# Antibody substitutions against a bacterial A-adding tRNA nucleotidyltransferase

Target, a bacterial A-adding tRNA nucleotidyltransferase: MLVRERMSSPVVTIPRDADYQGALALMQEKRLRRLPVVDRDRRLVGIVAERDLLLAATRYPRAGVDVGEFMATRLVTATPGMDLTGAARLMLEHRVGGLPVLDNGALVGIITESDIFRRFVETQDGA

Starting antibody Fv, numbered sequentially along each chain: VH: QVQLVQSGAEVKKPGASVKVSCKAFGYTFTSYEIHWVRQAPGQGLEWVGWINPDSGSTNYAQKFQGRVTMTRDTSISTAYMELSRLRSDDTAVYYCAREHKSYWGFEIWGQGTMVTVSS VL: DIQMTQSPSSVSASVGDRVTIACRASESISVNLNWYQQRPGKAPQLLIYAASMLQSGVPSRFSGSGSGTDFTLTINSLQPEDFATYYCQQGFFTTYTFGGGTKLEIK

Modelled complex:
């Protein structure tokens, strides 16, 4: 089972200079725990977790602070051809719940712990 | 007040080129993409392309590749769209629009520039 | 390029009616869909981004839904200012495509 078979694609992204409130609203409406962050040239520059934006809300409840202030910038990424086991090992090693998926440098998706767990549940039901 | 102000109407002959300007006010010009969208009389909206005013990077719709050039002058906060080898079906209103602050989409629009191509 | 198909191409309705406009993408675009309103002689205005997020200042009678290929714009209790043309638009990363538009006319 490969990353491209379980990743979320097309990817939902946000720009680096988006206000954290807007990003949080989008994440809550779409029930997303993580979003890739891109620059205005559409290059991946970070990943933001819902929990980081919830913490930002306690510290800056009325201020328009950019998502880029809260994003992780030391990125661990997957490829579409990577095994799900390989993606899971990267998540464990780096203590992250999701990996942006790059294909020759282009952001093509995101793979999360939930995506891996759904595949596991499906194999128990269908295998 | 955030706004985009475009240059005035143009009348051109087939085979000519037109260059439309879009001046930005009330925000940091280099922080947001400028898109160009056209609308032929009585017709729908058609995306032409975008420019990142900071890097100068562009992306054009396939239909316009080789005929459109988008540029900018950051010292006067102005984006430009030049369309060459004009033909009668290029007659349209050309809009510039700014990308959305918090997502993707055209949040702020210019007033439009009518370009008429006639023999 | 991803093709965007809107239906209907036009609809007649009365003030106070509920109207639903459909938009279909030729392939999955997840939630990367925007809706615009254009009044005659005016530039378009953004109504909804990311399929369902209301743009600032847009009345709550407007709502959007859908994911993947099938999307709808709903206008509850039409007002006189709502008679306009509506466009869906996909913005998947670096390219953008509009639907053909739906003209909403007063009955």
């Amino acid at each position: 089972m490969l990353v491209r078979e379980r990743m979320s694609s097309p990817v939902v992204t946000i720009p680096r200079d988006a206000d954290y409130q807007g990003a949080l609203a989008l994440m809550q409406e779409k029930r997303l725990r993580r979003l890739p962050v891109v620059d205005r040239d559409r290059r991946l520059v970070g990943i933001v977790a819902e929990r980081d934006l919830l913490l930002a809300a306690t510290r800056y409840p009325r201020a328009g602070v950019d998502v880029g202030e809260f994003m992780a910038t030391r990125l661990v990424t997957a490829t579409p051809g990577m095994d799900l086991t390989g993606a899971a090992r990267l998540m464990l090693e780096h203590r992250v719940g999701g990996l942006p998926v790059l294909d020759n440098g282009a952001l093509v998706g995101i793979i999360t712990e939930s995506d891996i767990f759904r595949r596991f549940v499906e194999t128990q039901d269908g295998a | 007040q955030v706004q985009l102000v475009q240059s005035g109407a143009e009348v051109k002959k087939p085979g000519a080129s037109v260059k439309v300007s879009c001046k930005a006010f009330g925000y940091t010009f280099t922080s947001y993409e400028i898109h160009w969208v056209r609308q032929a009389p009585g017709q729908g909206l058609e995306w032409v392309g975008w420019i990142n005013p900071d890097s100068g990077s562009t992306n054009y719709a396939q239909k316009f590749q080789g005929r459109v050039t988008m540029t900018r002058d950051t010292s006067i906060s102005t984006a430009y769209m030049e369309l060459s080898r004009l033909r009668s079906d290029d007659t349209a209103v050309y809009y510039c629009a700014r990308e959305h602050k918090s997502y993707w989409g055209f949040e702020i629009w210019g007033q439009g520039t009518m370009v008429t191509v006639s023999s | 390029d991803i093709q965007m198909t809107q239906s209907p191409s036009s609809v007649s309705a009365s003030v106070g009616d509920r109207v639903t406009i459909a938009c279909r993408a030729s392939e999955s675009i997840s939630v990367n869909l925007n809706w615009y309103q254009q009044r005659p002689g005016k530039a378009p205005q953004l109504l909804i981004y990311a399929a369902s997020m209301l743009q600032s200042g847009v009345p709550s009678r407007f709502s959007g839904s859908g994911s993947g290929t099938d999307f709808t714009l709903t206008i509850n209790s039409l007002q006189p200012e709502d008679f306009a043309t509506y466009y869906c638009q996909q913005g998947f990363f670096t390219t953008y495509t509009f639907g053909g538009g739906t003209k909403l006319e007063i009955k």

Every structure and outcome here comes from computation rather than measurement.

## The VL loops and the charged VH contacts

Is the VL Ser30Asn and Phe93Gly candidate an improvement over the starting design? No, it is a large predicted step backward. Originally, VL Ser30 rests on target Pro10, while VL Phe93 lies against target Val11, Thr13 and Leu107. The candidate cannot be placed reliably, and neither substitution can be blamed alone.

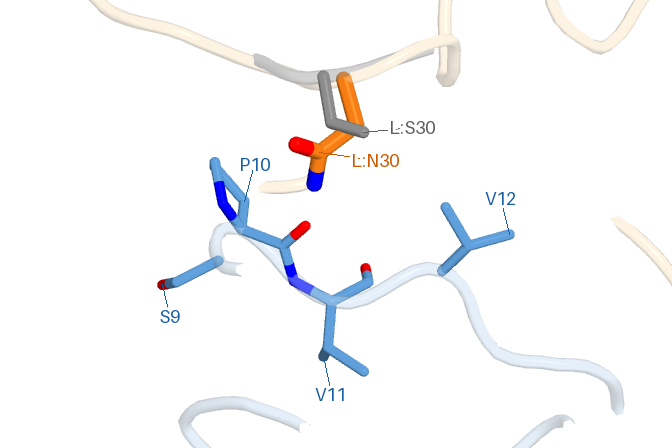
VL Ser30Asn is overlaid on the earlier pose near target Pro10 and Val11, with the old side chain gray, the new orange and target residues blue. Dashes in these pictures mark polar contacts in a single prediction; the text goes by what most predictions agree on, which may be fewer bonds.

Is VH Trp50Glu with Glu99Tyr a gain or a loss for binding? A large loss is predicted. VH Trp50 only grazes the target, but VH Glu99 forms a salt bridge with target Arg42. Removing that charge pair may contribute, though no dependable pose emerges to confirm it.

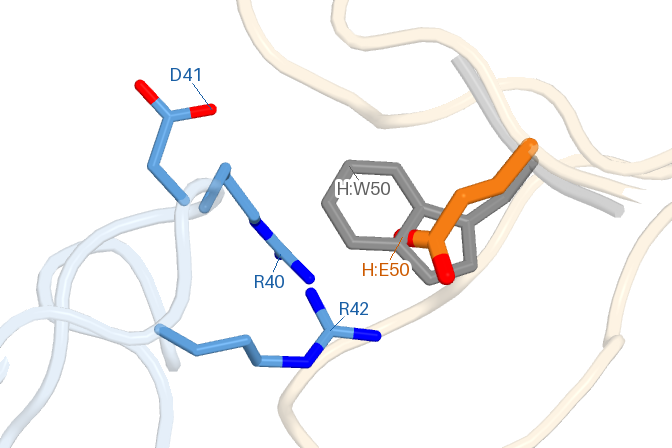
VH Trp50Glu is overlaid on the earlier pose beside target Arg40, Asp41 and Arg42.

Is binding preserved with VH Ser31Asp and VL Phe93Gly? No, predicted binding is greatly reduced. VH Ser31 and VL Phe93 hydrogen-bond through their backbones to target Arg40 and Arg42, respectively. The candidate adds a charge and removes a ring, but its placement is too uncertain for contacts to explain the loss.

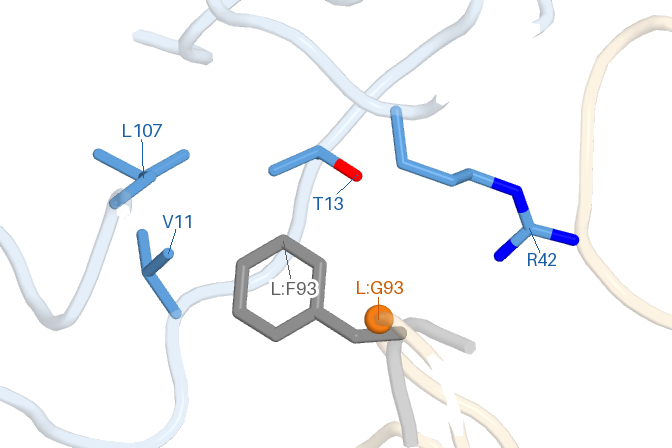
VL Phe93Gly is shown with target Val11, Thr13, Arg42 and Leu107.

Is a colleague right that VL Ser30Asn with Val31Ser binds more poorly than the running best? Yes, far more poorly, as modelled. The original pair covers target Pro10, Val12 and Lys30. More polar replacements may suit this largely nonpolar patch badly, but no trustworthy pose results. The starting design remains the running best.

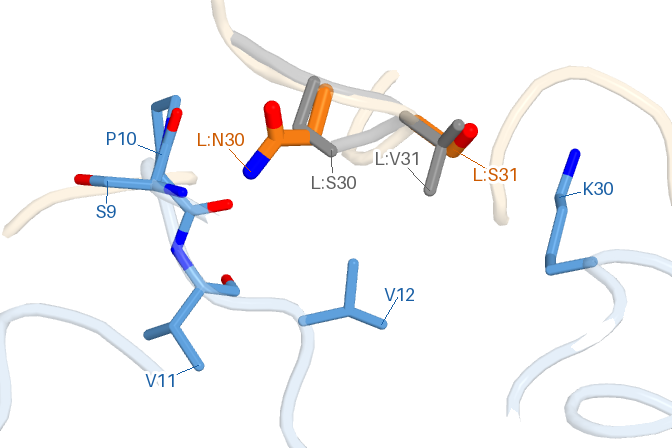
VL Ser30Asn and Val31Ser are overlaid on the earlier pose near target Pro10, Val12 and Lys30.

## The aromatic residues of CDR-H3 and CDR-L3

Does VH Tyr103Phe improve affinity? Yes, predicted affinity improves, and this becomes the running best. Tyrosine contacts target Leu26, whereas phenylalanine reaches both Leu26 and Val12. Only a hydroxyl is removed, which suggests that these hydrophobic neighbors prefer a ring with no polar group to bury.

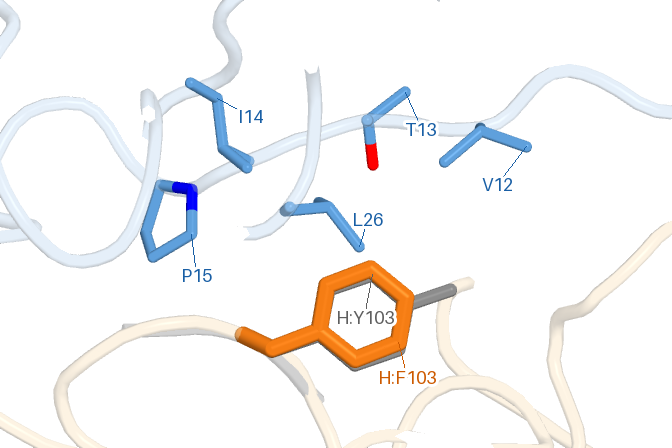
VH Tyr103Phe is shown with target Val12, Ile14 and Leu26.

Is VL Phe92Gln with Phe93Gly an improvement over the running best? Yes, a predicted improvement, and both carry forward. VL residue 92 shifts from target Val11 to Pro10, while residue 93 gives up target Leu107 and most contact with Arg42. Elsewhere, VH Lys101 gains a hydrogen bond to the target's Asp17 backbone and a salt bridge to its Asp66, which may compensate. The VL Phe93 ring is thus dispensable in this setting.

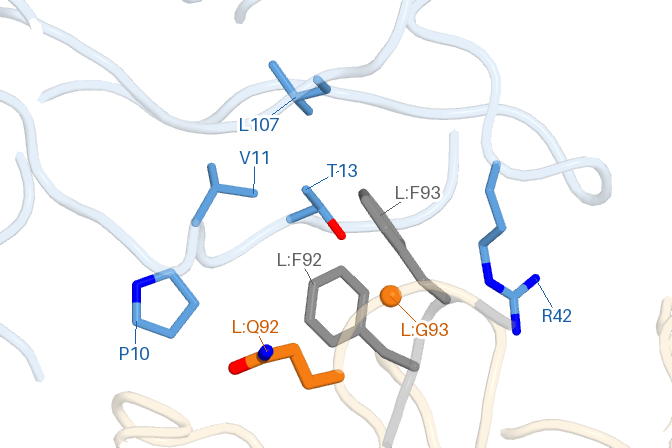
VL Phe92Gln and Phe93Gly are shown with target Pro10, Val11, Arg42 and Leu107.

## Around target Arg40 and Pro10

Is VH Glu33Tyr a gain or a loss for binding? A computed gain, and it is kept. Tyrosine stays against target Arg40 but surrenders the salt bridge to Arg42, and VH Asn52 and Ser55 lose hydrogen bonds to target Asp41. In return, VH Trp50 and Trp104 close around target Arg40, and VH Glu99 pairs with its charge. Enclosing that arginine plausibly outweighs the losses.

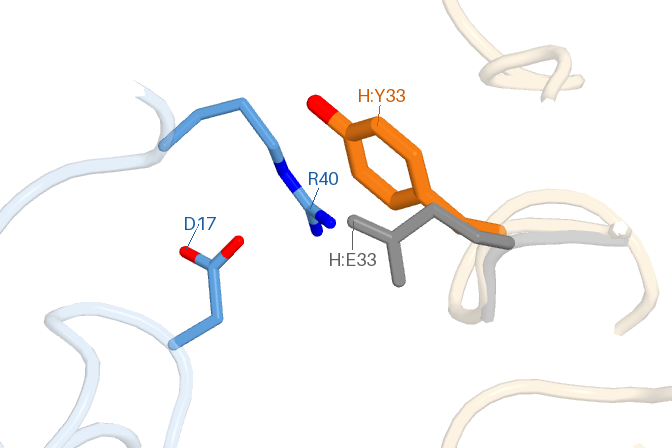
VH Glu33Tyr is shown near target Asp17 and Arg40, with the old binder overlaid on the new pose.

Is binding preserved with VL Ser30Met? No, it falls sharply in the prediction. Serine touches target Pro10 and hydrogen-bonds to the Val11 backbone; methionine touches both without that bond. VL Val31 also loses target Lys30, and VL Ser52 loses its hydrogen bond to target Glu29. The longer side chain may unsettle the neighboring loops.

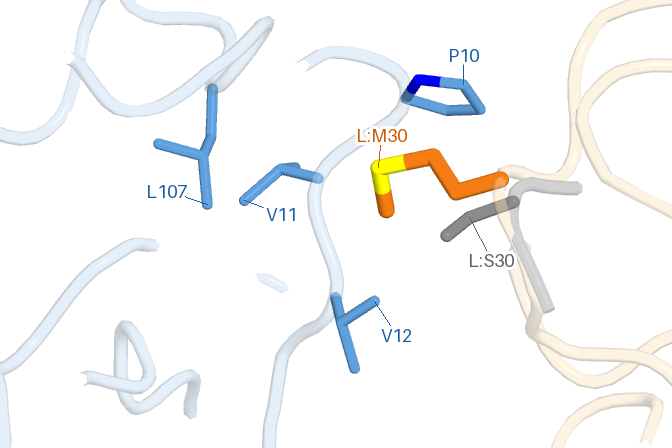
VL Ser30Met is shown with target Pro10, Val11, Val12 and Leu107.

Does VH Tyr33Asn with VL Gly91His bind more poorly, as a colleague suspects? No, it is predicted to bind more strongly, and becomes the running best. VH Asn33 keeps contact with target Arg40 and adds a hydrogen bond to its backbone, while VH Asn52 and Ser55 regain target Asp41. VL residue 91 loses its backbone bond to target Arg42 and has no stable partner. The added hydrogen bonds may explain the gain, but neither substitution is tested alone.

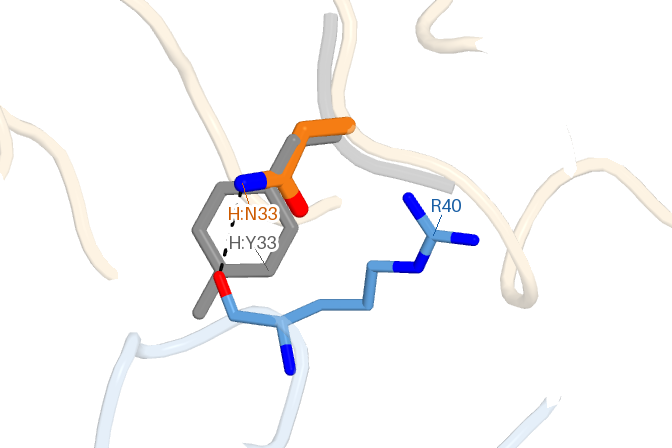
VH Tyr33Asn is shown beside target Arg40, with the old binder overlaid on the new pose.

Does VL Ser30Leu improve affinity? No, predicted affinity drops. Serine now touches only target Pro10, whereas leucine spreads across Pro10, Val11 and Val12, and VL Ser28 loses its hold on that proline. As with methionine, bulk seems unwelcome here even when it adds contacts.

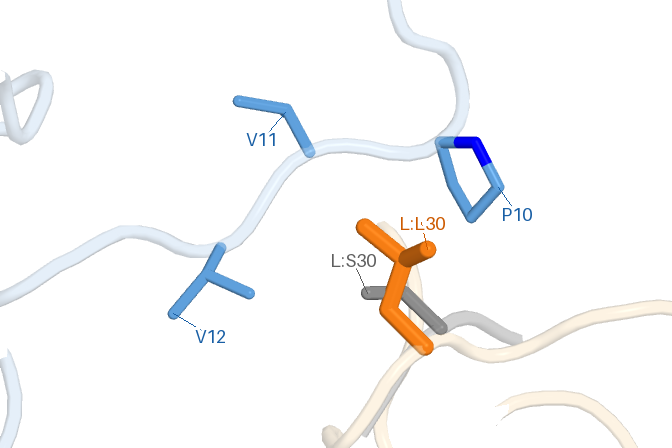
VL Ser30Leu is shown with target Pro10, Val11 and Val12.

## Along CDR-H3

Is VH Lys101Tyr an improvement over the running best? No, it is a predicted step backward. Lysine forms salt bridges with target Asp19 and Asp66 and hydrogen-bonds to the Asp17 backbone. Tyrosine loses these bonds, though it still touches target Asp19 and keeps the backbone bond to Arg40. This acidic patch apparently favors a positive charge.

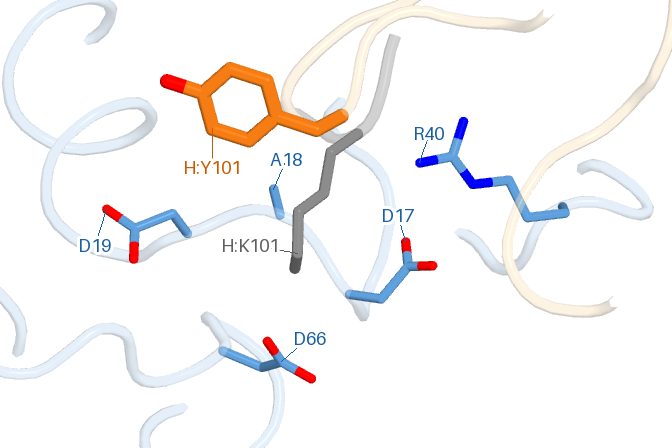
VH Lys101Tyr is shown with target Asp17, Asp19, Arg40 and Asp66.

Is VH Glu99Gln with VL Ser30Asp a gain or a loss? A large loss, as computed. The antibody adopts a different pose: VH residue 99 trades salt bridges with target Arg40 and Arg42 for a hydrogen bond to the Glu29 backbone, while VL residue 30 leaves target Pro10 to pair with Arg42. Relocating the negative charge may favor this poorer arrangement.

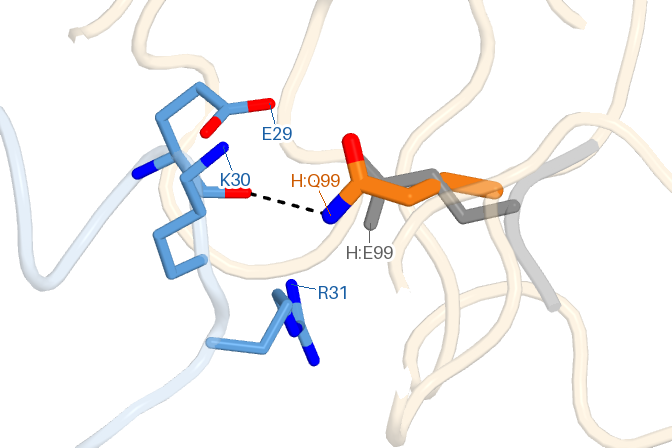
VH Glu99Gln is shown near target Glu29, Lys30 and Arg31, with the old binder overlaid on the new pose.

Is binding preserved with VH Tyr32Asp and Trp104Glu? No, it is expected to be much weaker, and no reliable pose is found. VH Tyr32 merely brushes target Arg40, but VH Trp104 hydrogen-bonds to target Thr13 and nestles against Pro15, Val38 and Arg42. Glutamate probably cannot replace that broad ring, although the two effects are not separated.

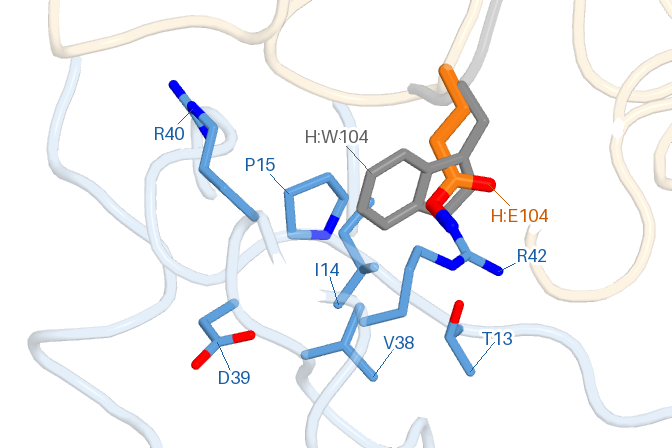
VH Trp104Glu is shown with target Thr13, Pro15, Val38 and Arg42.

Is a colleague right that VH Ser102Asp with VL Ala51Ser weakens binding? No, predicted binding is comparable, and the running best stands. VH Asp102 retains serine's contacts with target Ala18 and the Asp19 backbone and adds Gly22, but repulsion from target Asp19 may cancel any benefit. VL residue 51 only skims target Lys30 either way.

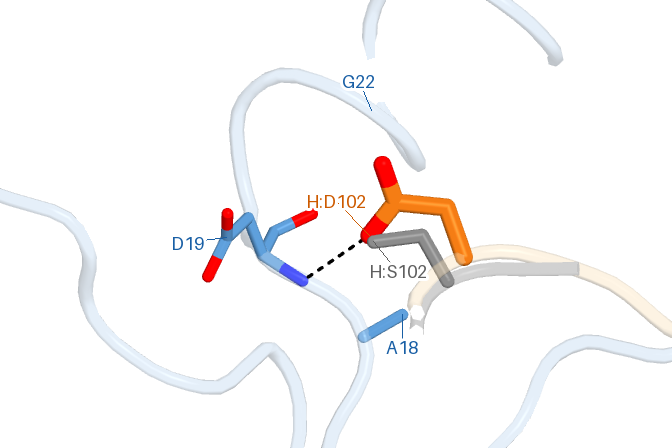
VH Ser102Asp is shown with target Ala18, Asp19 and Gly22.

## CDR-H2 and target Asp41

Does VH Trp50His with Ser55Arg improve affinity? No, predicted affinity is steady, and neither is kept. VH Arg55 replaces a hydrogen bond to target Asp41 with salt bridges to Asp39 and Asp41, but approaches the like charge of target Arg43. VH His50 loses tryptophan's contact with target Asp41, and VH Glu99 loses its bridge to target Arg42. These changes seem to balance.

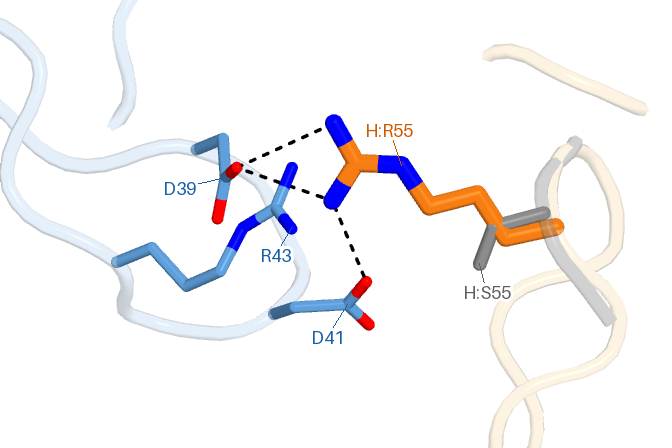
VH Ser55Arg is shown with target Asp39, Asp41 and Arg43.

## The whole interface

The overall best carries VH Glu33Asn and Tyr103Phe with VL Gly91His, Phe92Gln and Phe93Gly. Its interface is confidently modelled, and its predicted binding is far better than the starting design's.

Final sequence: VH: QVQLVQSGAEVKKPGASVKVSCKAFGYTFTSYNIHWVRQAPGQGLEWVGWINPDSGSTNYAQKFQGRVTMTRDTSISTAYMELSRLRSDDTAVYYCAREHKSFWGFEIWGQGTMVTVSS VL: DIQMTQSPSSVSASVGDRVTIACRASESISVNLNWYQQRPGKAPQLLIYAASMLQSGVPSRFSGSGSGTDFTLTINSLQPEDFATYYCQQHQGTTYTFGGGTKLEIK

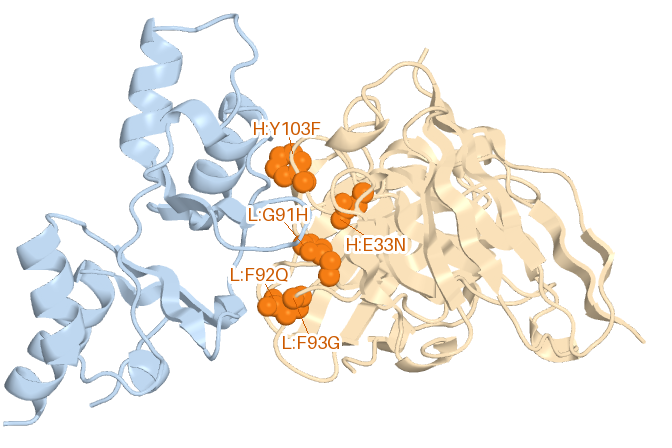
The final complex shows the target in pale blue, the binder in pale orange and side chains that differ from the start as orange spheres.

The predictions favor an interface centered on CDR-H3: acidic VH Glu99 against target Arg40 and Arg42, basic VH Lys101 against target Asp19 and Asp66, nonpolar VH Phe103 on target Ile14, Gly22 and Leu26, and the large ring of VH Trp104 beside target Thr13 and Pro15. Around this core, neutral polar VH Asn33, Asn52 and Ser55 hydrogen-bond to target Arg40 and Asp41, while compact VL Ser30 and Val31 meet target Pro10 and Lys30.

The predictions argue against bulk at VL residue 30 and against removing the charge of VH Lys101. Replacing VH Glu99 or Trp104 also looks costly, though that evidence comes only from paired substitutions. New charges placed beside like charges on the target bring no predicted advantage.